# Reshaping a nanobody against a viral DUF3310 protein

Let's begin with our starting design, a nanobody that lies across a largely helical face of its target, a DUF3310 domain-containing protein from a prokaryotic dsDNA virus. Every structure and binding outcome here is a computer prediction, not a measurement.

Here is the target: MIMKQKTKIPSYYIGKTYKYEARKVIEDFQADNYNIGTAITYLLRAGKKSGNPLKQDIQKAINHLKFELDRLC

And here is the starting nanobody: QVQLVESGGGLVQAGASLRLSCAASGSSFSSYIYAVGWYRQAPGKQRELVAAIRIGSGKTNYADSVKGRFTISRDRAKNMVYLQMNSLKPEDTAVYYCNFNIVDDDDFEESWGQGTQVTVSS

Computed backbone of the complex, before any changes:
Amino acid sequence: MIMKQKTKIPSYYIGKTYKYEARKVIEDFQADNYNIGTAITYLLRAGKKSGNPLKQDIQKAINHLKFELDRLC
Amino acid sequence: QVQLVESGGGLVQAGASLRLSCAASGSSFSSYIYAVGWYRQAPGKQRELVAAIRIGSGKTNYADSVKGRFTISRDRAKNMVYLQMNSLKPEDTAVYYCNFNIVDDDDFEESWGQGTQVTVSS
């Protein structure tokens, strides 16, 4: 029998009240835009991952939004 | 800790093909990878997204400048993502980076590796 590693979803990617998973939200709303989807993941967890201050997560979201703006004419 | 390793770059003539690879070193990341993006950065220019793939659905996106010439793909069995680059042009010359979008791995945090150089001579 091959043991498969189970995925453990970090708490900062699960909503506190309704338990929505960040991955599913991004797949449902932003399947076609990698930069926007990535920016949203950083915003949804902003300030909630130990070792990643709120300012850093905001900056990572901004970086990906800028990548997207540069891609557009 | 998961680290991204790009490979497959080189010096080629215009019209040639190259295949870039993106792998995670360390523990298996296939169950954690939501999406992968390939970016490139030419000297004096800003880093730009050229292709992305959602690992679960296989849905892809491309920059207009590479559409029809580049193909991003995944190999779930090997935990690999590839960028097939056909009909290469001098303007494709850049350092190419892969970037993971992981929303279910507490050990991963976004960082940019050294990348892999692609040089296309005319």

We number each chain sequentially, without an antibody scheme. At the centre is the target's Y34, surrounded by the binder's A35, Y39, L49, A52, N99 and N101. The binder's framework meets target F67, CDR2 lies against target A31 and D32, and CDR3 reaches the target's basic R45, K49 and K60. The binder has its own Y34 too, in CDR1.

## Round 1: S31Y + E110L

We evaluate S31Y + E110L, and the predicted verdict is severely detrimental. The variant has no reliable placement. In CDR1, binder S31 only grazes target T7, but E110 in CDR3 hydrogen-bonds to target Y42 and H64. Leucine cannot make those bonds, a plausible cost, though the new tyrosine may share the blame.

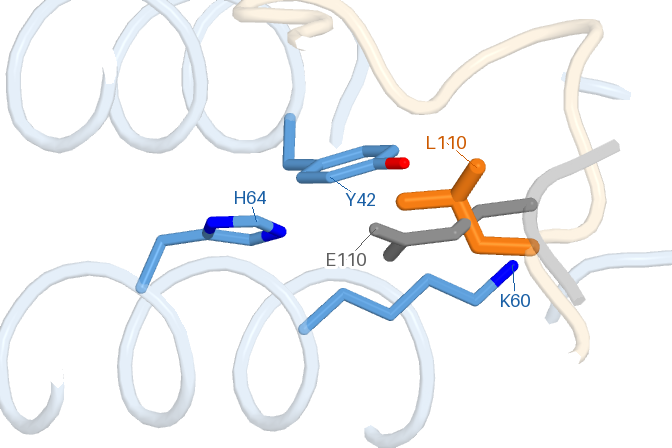
E110L near target Y42, K60 and H64, with the variant laid onto the earlier pose, the old side chain gray, the new one orange and target residues blue. Each close-up shows one of several predicted models, with close polar atoms joined by dashes; only those that persist from model to model count as bonds in the text.

## Round 2: N99W + D104Q

The N99W + D104Q variant is predicted to bind less strongly, and its pose is uncertain. Both positions are in CDR3, where binder N99 hydrogen-bonds to target Y34 and D104 rests against target T7 and I9. Tryptophan may crowd the central tyrosine, but we cannot separate the two mutations.

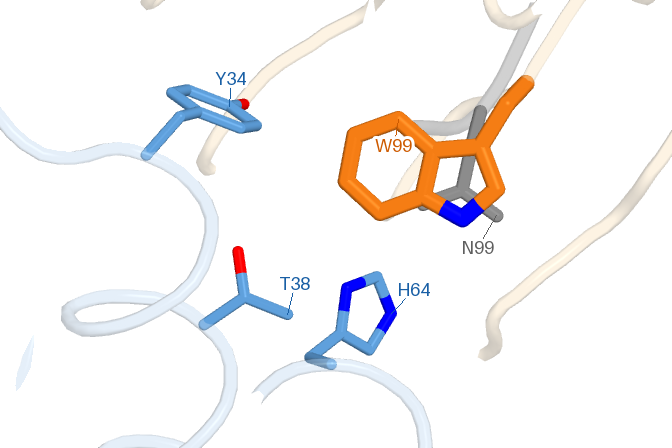
N99W beside target Y34, T38 and H64.

## Round 3: S28E + R54S

With S28E + R54S, the binder is expected to rank alongside the best design so far, still our starting one. Binder position 28, in CDR1, makes no lasting contact either way. In CDR2, R54 touches target A31 and hydrogen-bonds to the backbone of Q30 and A31. Serine gives all that up, suggesting those bonds are dispensable.

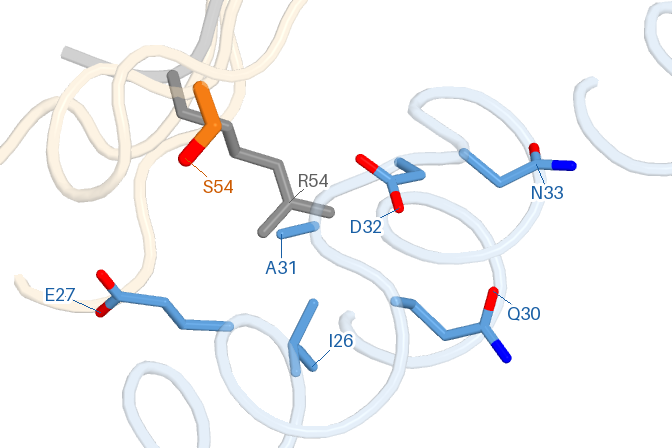
R54S near target Q30, A31 and D32.

## Round 4: V36I + R54K

For V36I + R54K, the predicted consequence is a loss of binding, with no dependable pose. Binder V36, in CDR1, only brushes target Y34. Since the arginine at 54 seems dispensable, we might suspect the larger isoleucine, although lysine could bring problems of its own.

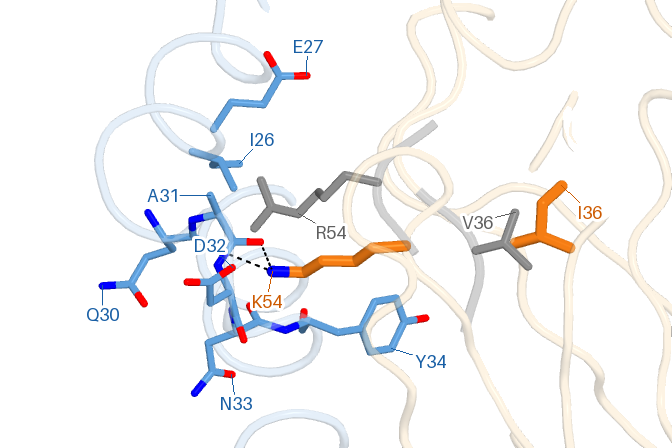
R54K and V36I, with target Q30, A31 and Y34.

## Round 5: D104E

In silico, D104E should leave affinity about where it is. The longer side chain leaves target T7 and I9 and forms a salt bridge with target R23. It also approaches target E21, so repulsion may cancel the attraction. We keep the aspartate.

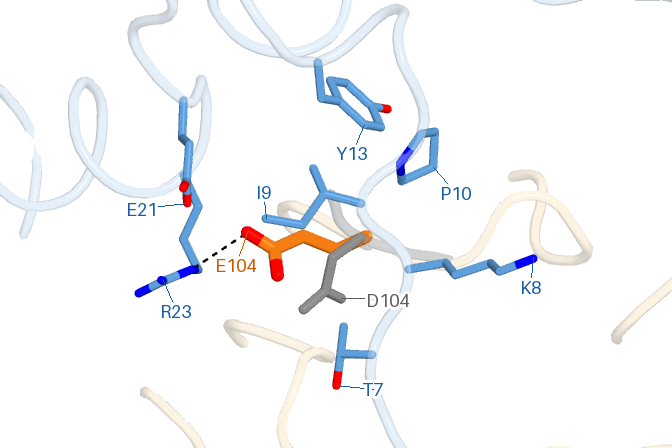
D104E among target T7, I9, E21 and R23.

## Round 6: R54L + D104K

Were the binder to take on R54L + D104K, we would expect weaker binding. No trustworthy pose emerges. Leucine gives up the binder's hydrogen bonds at 54, and lysine reverses the charge at 104, within reach of target R23. Repulsion there is possible, but neither mutation is isolated.

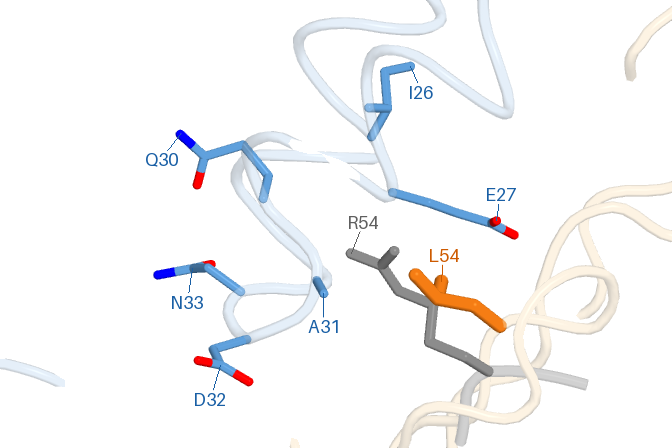
R54L near target E27, Q30 and A31.

## Round 7: R54Y

We assess R54Y, and the prediction calls it inconsequential. The ring lies against target E27, A31 and Y34 and keeps a hydrogen bond to the Q30 backbone. New hydrogen bonds appear elsewhere, but binder K59 loses its salt bridge to target D32, and binder D106 its bond to target Y12. It looks like an even trade, so the starting design stays.

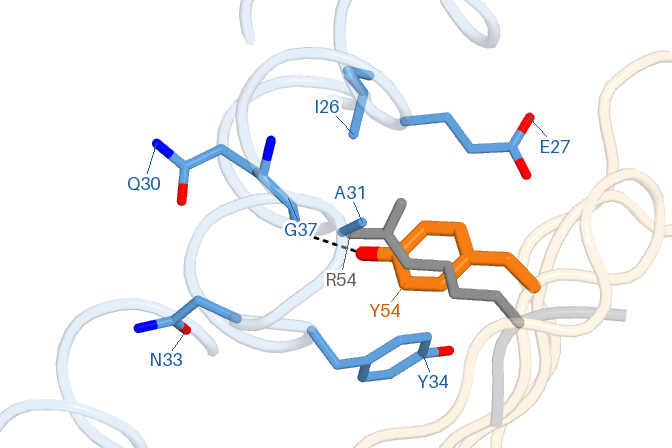
R54Y with target E27, Q30, A31 and Y34.

## Round 8: G37W + F108Y

G37W + F108Y is predicted to weaken binding, and the complex cannot be placed with confidence. Binder G37, in CDR1, just skims target Y34, so tryptophan may have no room. F108, in CDR3, bonds to target K49 through its backbone, which tyrosine could also do, though that does not clear it.

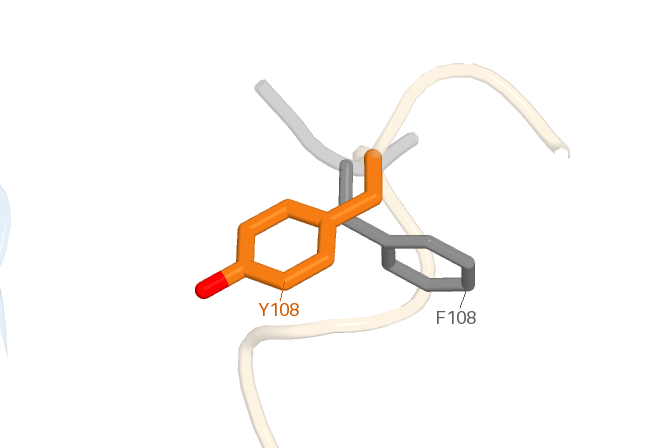
F108Y, with no target residue close enough to draw.

## Round 9: G37A + V103A

With G37A + V103A, the binder is expected to rank above the best design so far. The new methyl at 37 nestles against target Y34. In CDR3, shrinking V103 gives up target Y13 and T41 but keeps R23, while the binder's Y34 gains a hydrogen bond to T41. Filling a small gap at 37 may help, though the credit belongs to the pair. We carry both forward.

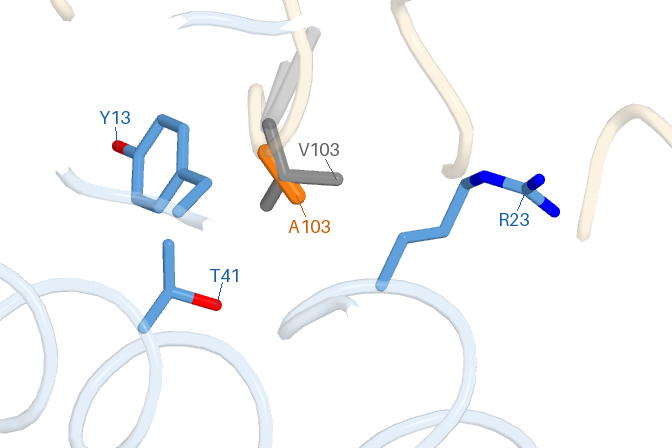
V103A beside target Y13, R23 and T41.

## Round 10: Y32N + A35Y

The computed consequence of Y32N + A35Y is a large loss of binding, with no settled pose. In CDR1, binder Y32 now leans on target K6, and A35 touches target Y34. Asparagine offers less surface, while tyrosine at 35 may again put too much bulk beside the central ring.

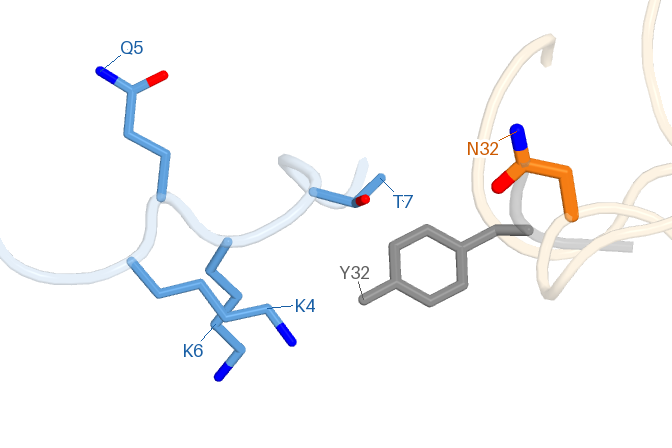
Y32N near target Q5, K6 and T7.

## Round 11: E109W

In silico, E109W should lower affinity. Binder E109, in CDR3, forms salt bridges with target R45, K49 and K60 and a hydrogen bond to N52. Tryptophan merely grazes target Q56 and K60, and the pose shifts. The charge pairing seems valuable, even with the target's acidic D57 nearby.

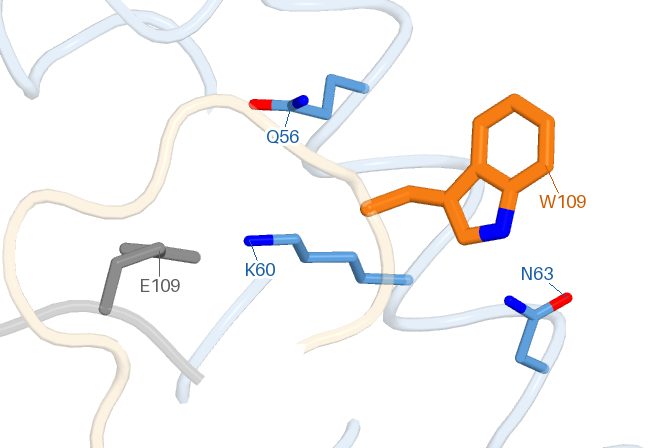
E109W near target Q56, K60 and N63, with the old binder laid onto the new pose.

## Round 12: F108L

Were the binder to adopt F108L, we would expect a large improvement in binding. Leucine keeps the backbone bond to target K49. Binder I102 gains contact with target A22, while the binder's Y34 and R54 lose hydrogen bonds. These contacts do not explain the size of the gain; perhaps leucine lets CDR3 settle better. We keep it.

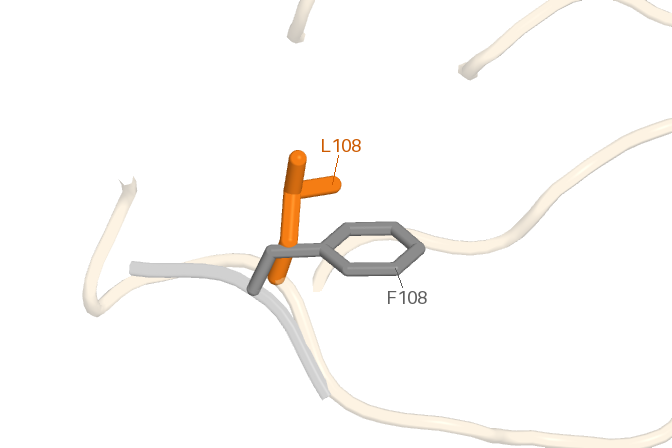
F108L, with no target residue near enough to appear.

## Round 13: N101K

We evaluate N101K, and the predicted verdict is strongly detrimental. Binder N101 fits against target Y34 and T38 and hydrogen-bonds to both, reaching Y34 through the backbone. With lysine there is no credible pose, perhaps because a long, charged side chain cannot be accommodated here.

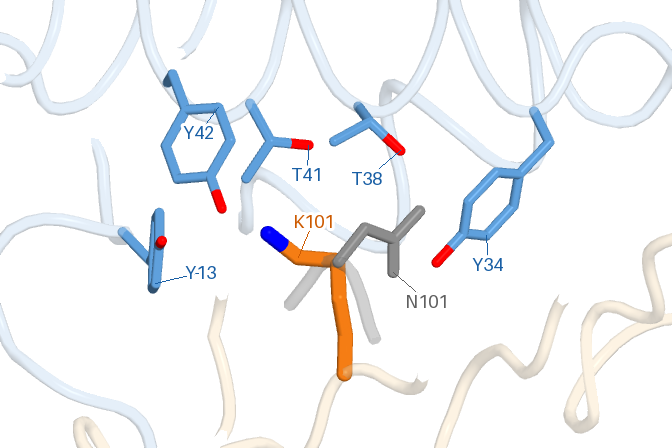
N101K among target Y34, T38 and T41.

## Round 14: S30A + N101S

The S30A + N101S variant is predicted to bind more strongly. In CDR1, alanine drops binder S30's hydrogen bond to target K6. Serine at 101 preserves the asparagine's contacts, consistent with a site suited to compact polar residues. The binder's Y34 also gains contact with target I26 and a hydrogen bond to E27. Either mutation could be responsible, and both go forward.

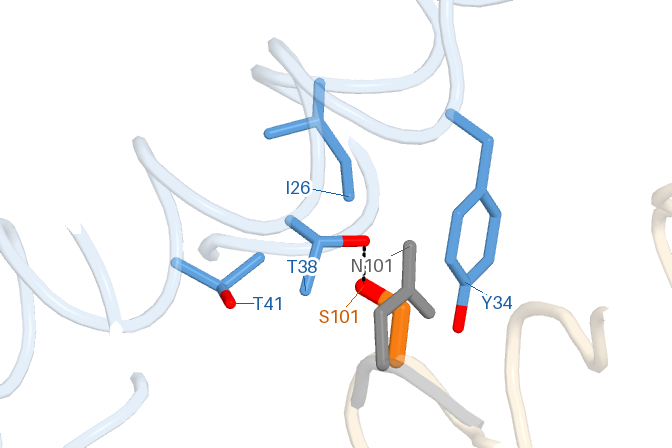
N101S with target Y34, T38 and T41.

## Round 15: F29I + Y34R

With F29I + Y34R, the binder is expected to rank far below the best design so far, and its placement is unresolved. Binder F29 has no persistent target contact, though it may support CDR1. The binder's Y34 covers target R23, I26 and E27, so arginine would remove an aromatic surface and could repel R23.

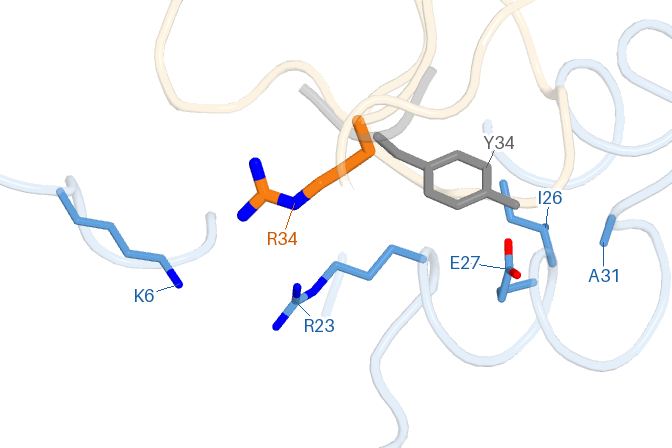
Binder Y34R near target R23, I26 and E27, with the variant laid onto the earlier pose.

## Round 16: R54I + S101N

For R54I + S101N, the predicted consequence is a gain in binding. Isoleucine trades the arginine's hydrogen bonds for nonpolar contact with target E27 and A31. The restored asparagine still meets target Y34 and T38, and now hydrogen-bonds to T41 instead of T38. We cannot divide the credit, and we keep both.

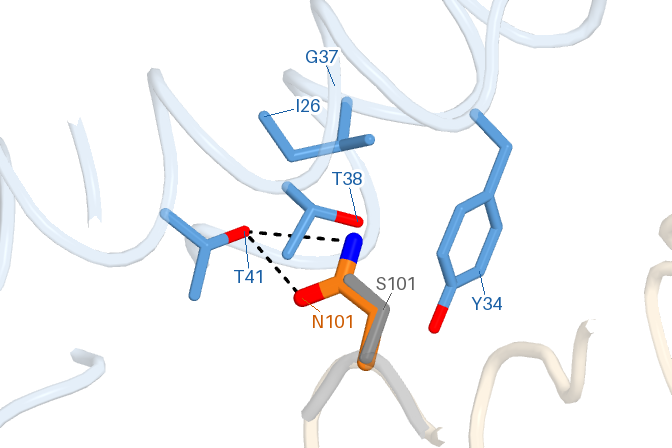
S101N beside target Y34, T38 and T41.

## Round 17: F29L + Y32L

In silico, F29L + Y32L should not appreciably alter affinity. Binder position 29 still makes no lasting contact, and position 32 moves from target R23 to T7. Binder D104 picks up target I9 and P10, while N101 loses close contact with T41. The changes appear to balance, so we keep neither mutation.

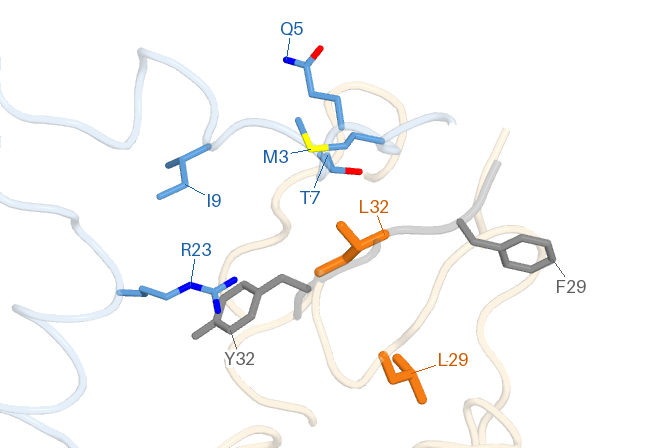
Y32L and F29L, with target T7, I9 and R23.

## What this target wants

The best design overall comes from round 16 and carries S30A + G37A + R54I + V103A + F108L. It is predicted to bind far better than the start, with a confidently modelled interface.

Here is its sequence: QVQLVESGGGLVQAGASLRLSCAASGSSFASYIYAVAWYRQAPGKQRELVAAIIIGSGKTNYADSVKGRFTISRDRAKNMVYLQMNSLKPEDTAVYYCNFNIADDDDLEESWGQGTQVTVSS

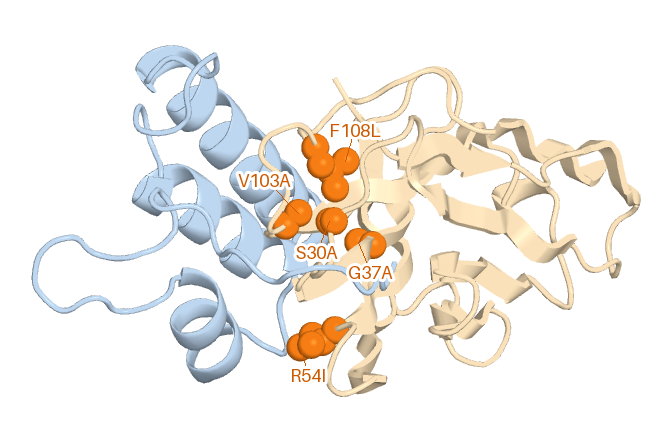
The whole final complex, with the target pale blue, the binder pale orange and side chains that differ from the start as orange spheres.

The predictions favor a snug enclosure for target Y34: alanines at binder positions 35 and 37, asparagine at 99, and asparagine or serine at 101. Around it, the binder's Y34 covers target I26 and E27, and its I102 meets Y13, A22, R23 and T41. The binder's framework Y39, R47 and W112, which we never vary, contact target F67.

They also favor an acidic E109 facing the target's basic cluster, and are consistent with keeping E110 for target Y42 and H64. Leucine at binder position 108 is the clearest single gain, though its mechanism is unclear. Position 54 does not appear to need arginine's hydrogen bonds, and isoleucine serves in the best design.

As for what to avoid, the predictions argue against lysine at binder position 101 and tryptophan in place of E109. More tentatively, since these come from paired mutations, they discourage replacing the binder's Y34 with arginine or adding bulk at 35, 36, 37 or 99, where the target's tyrosine seems to leave little room.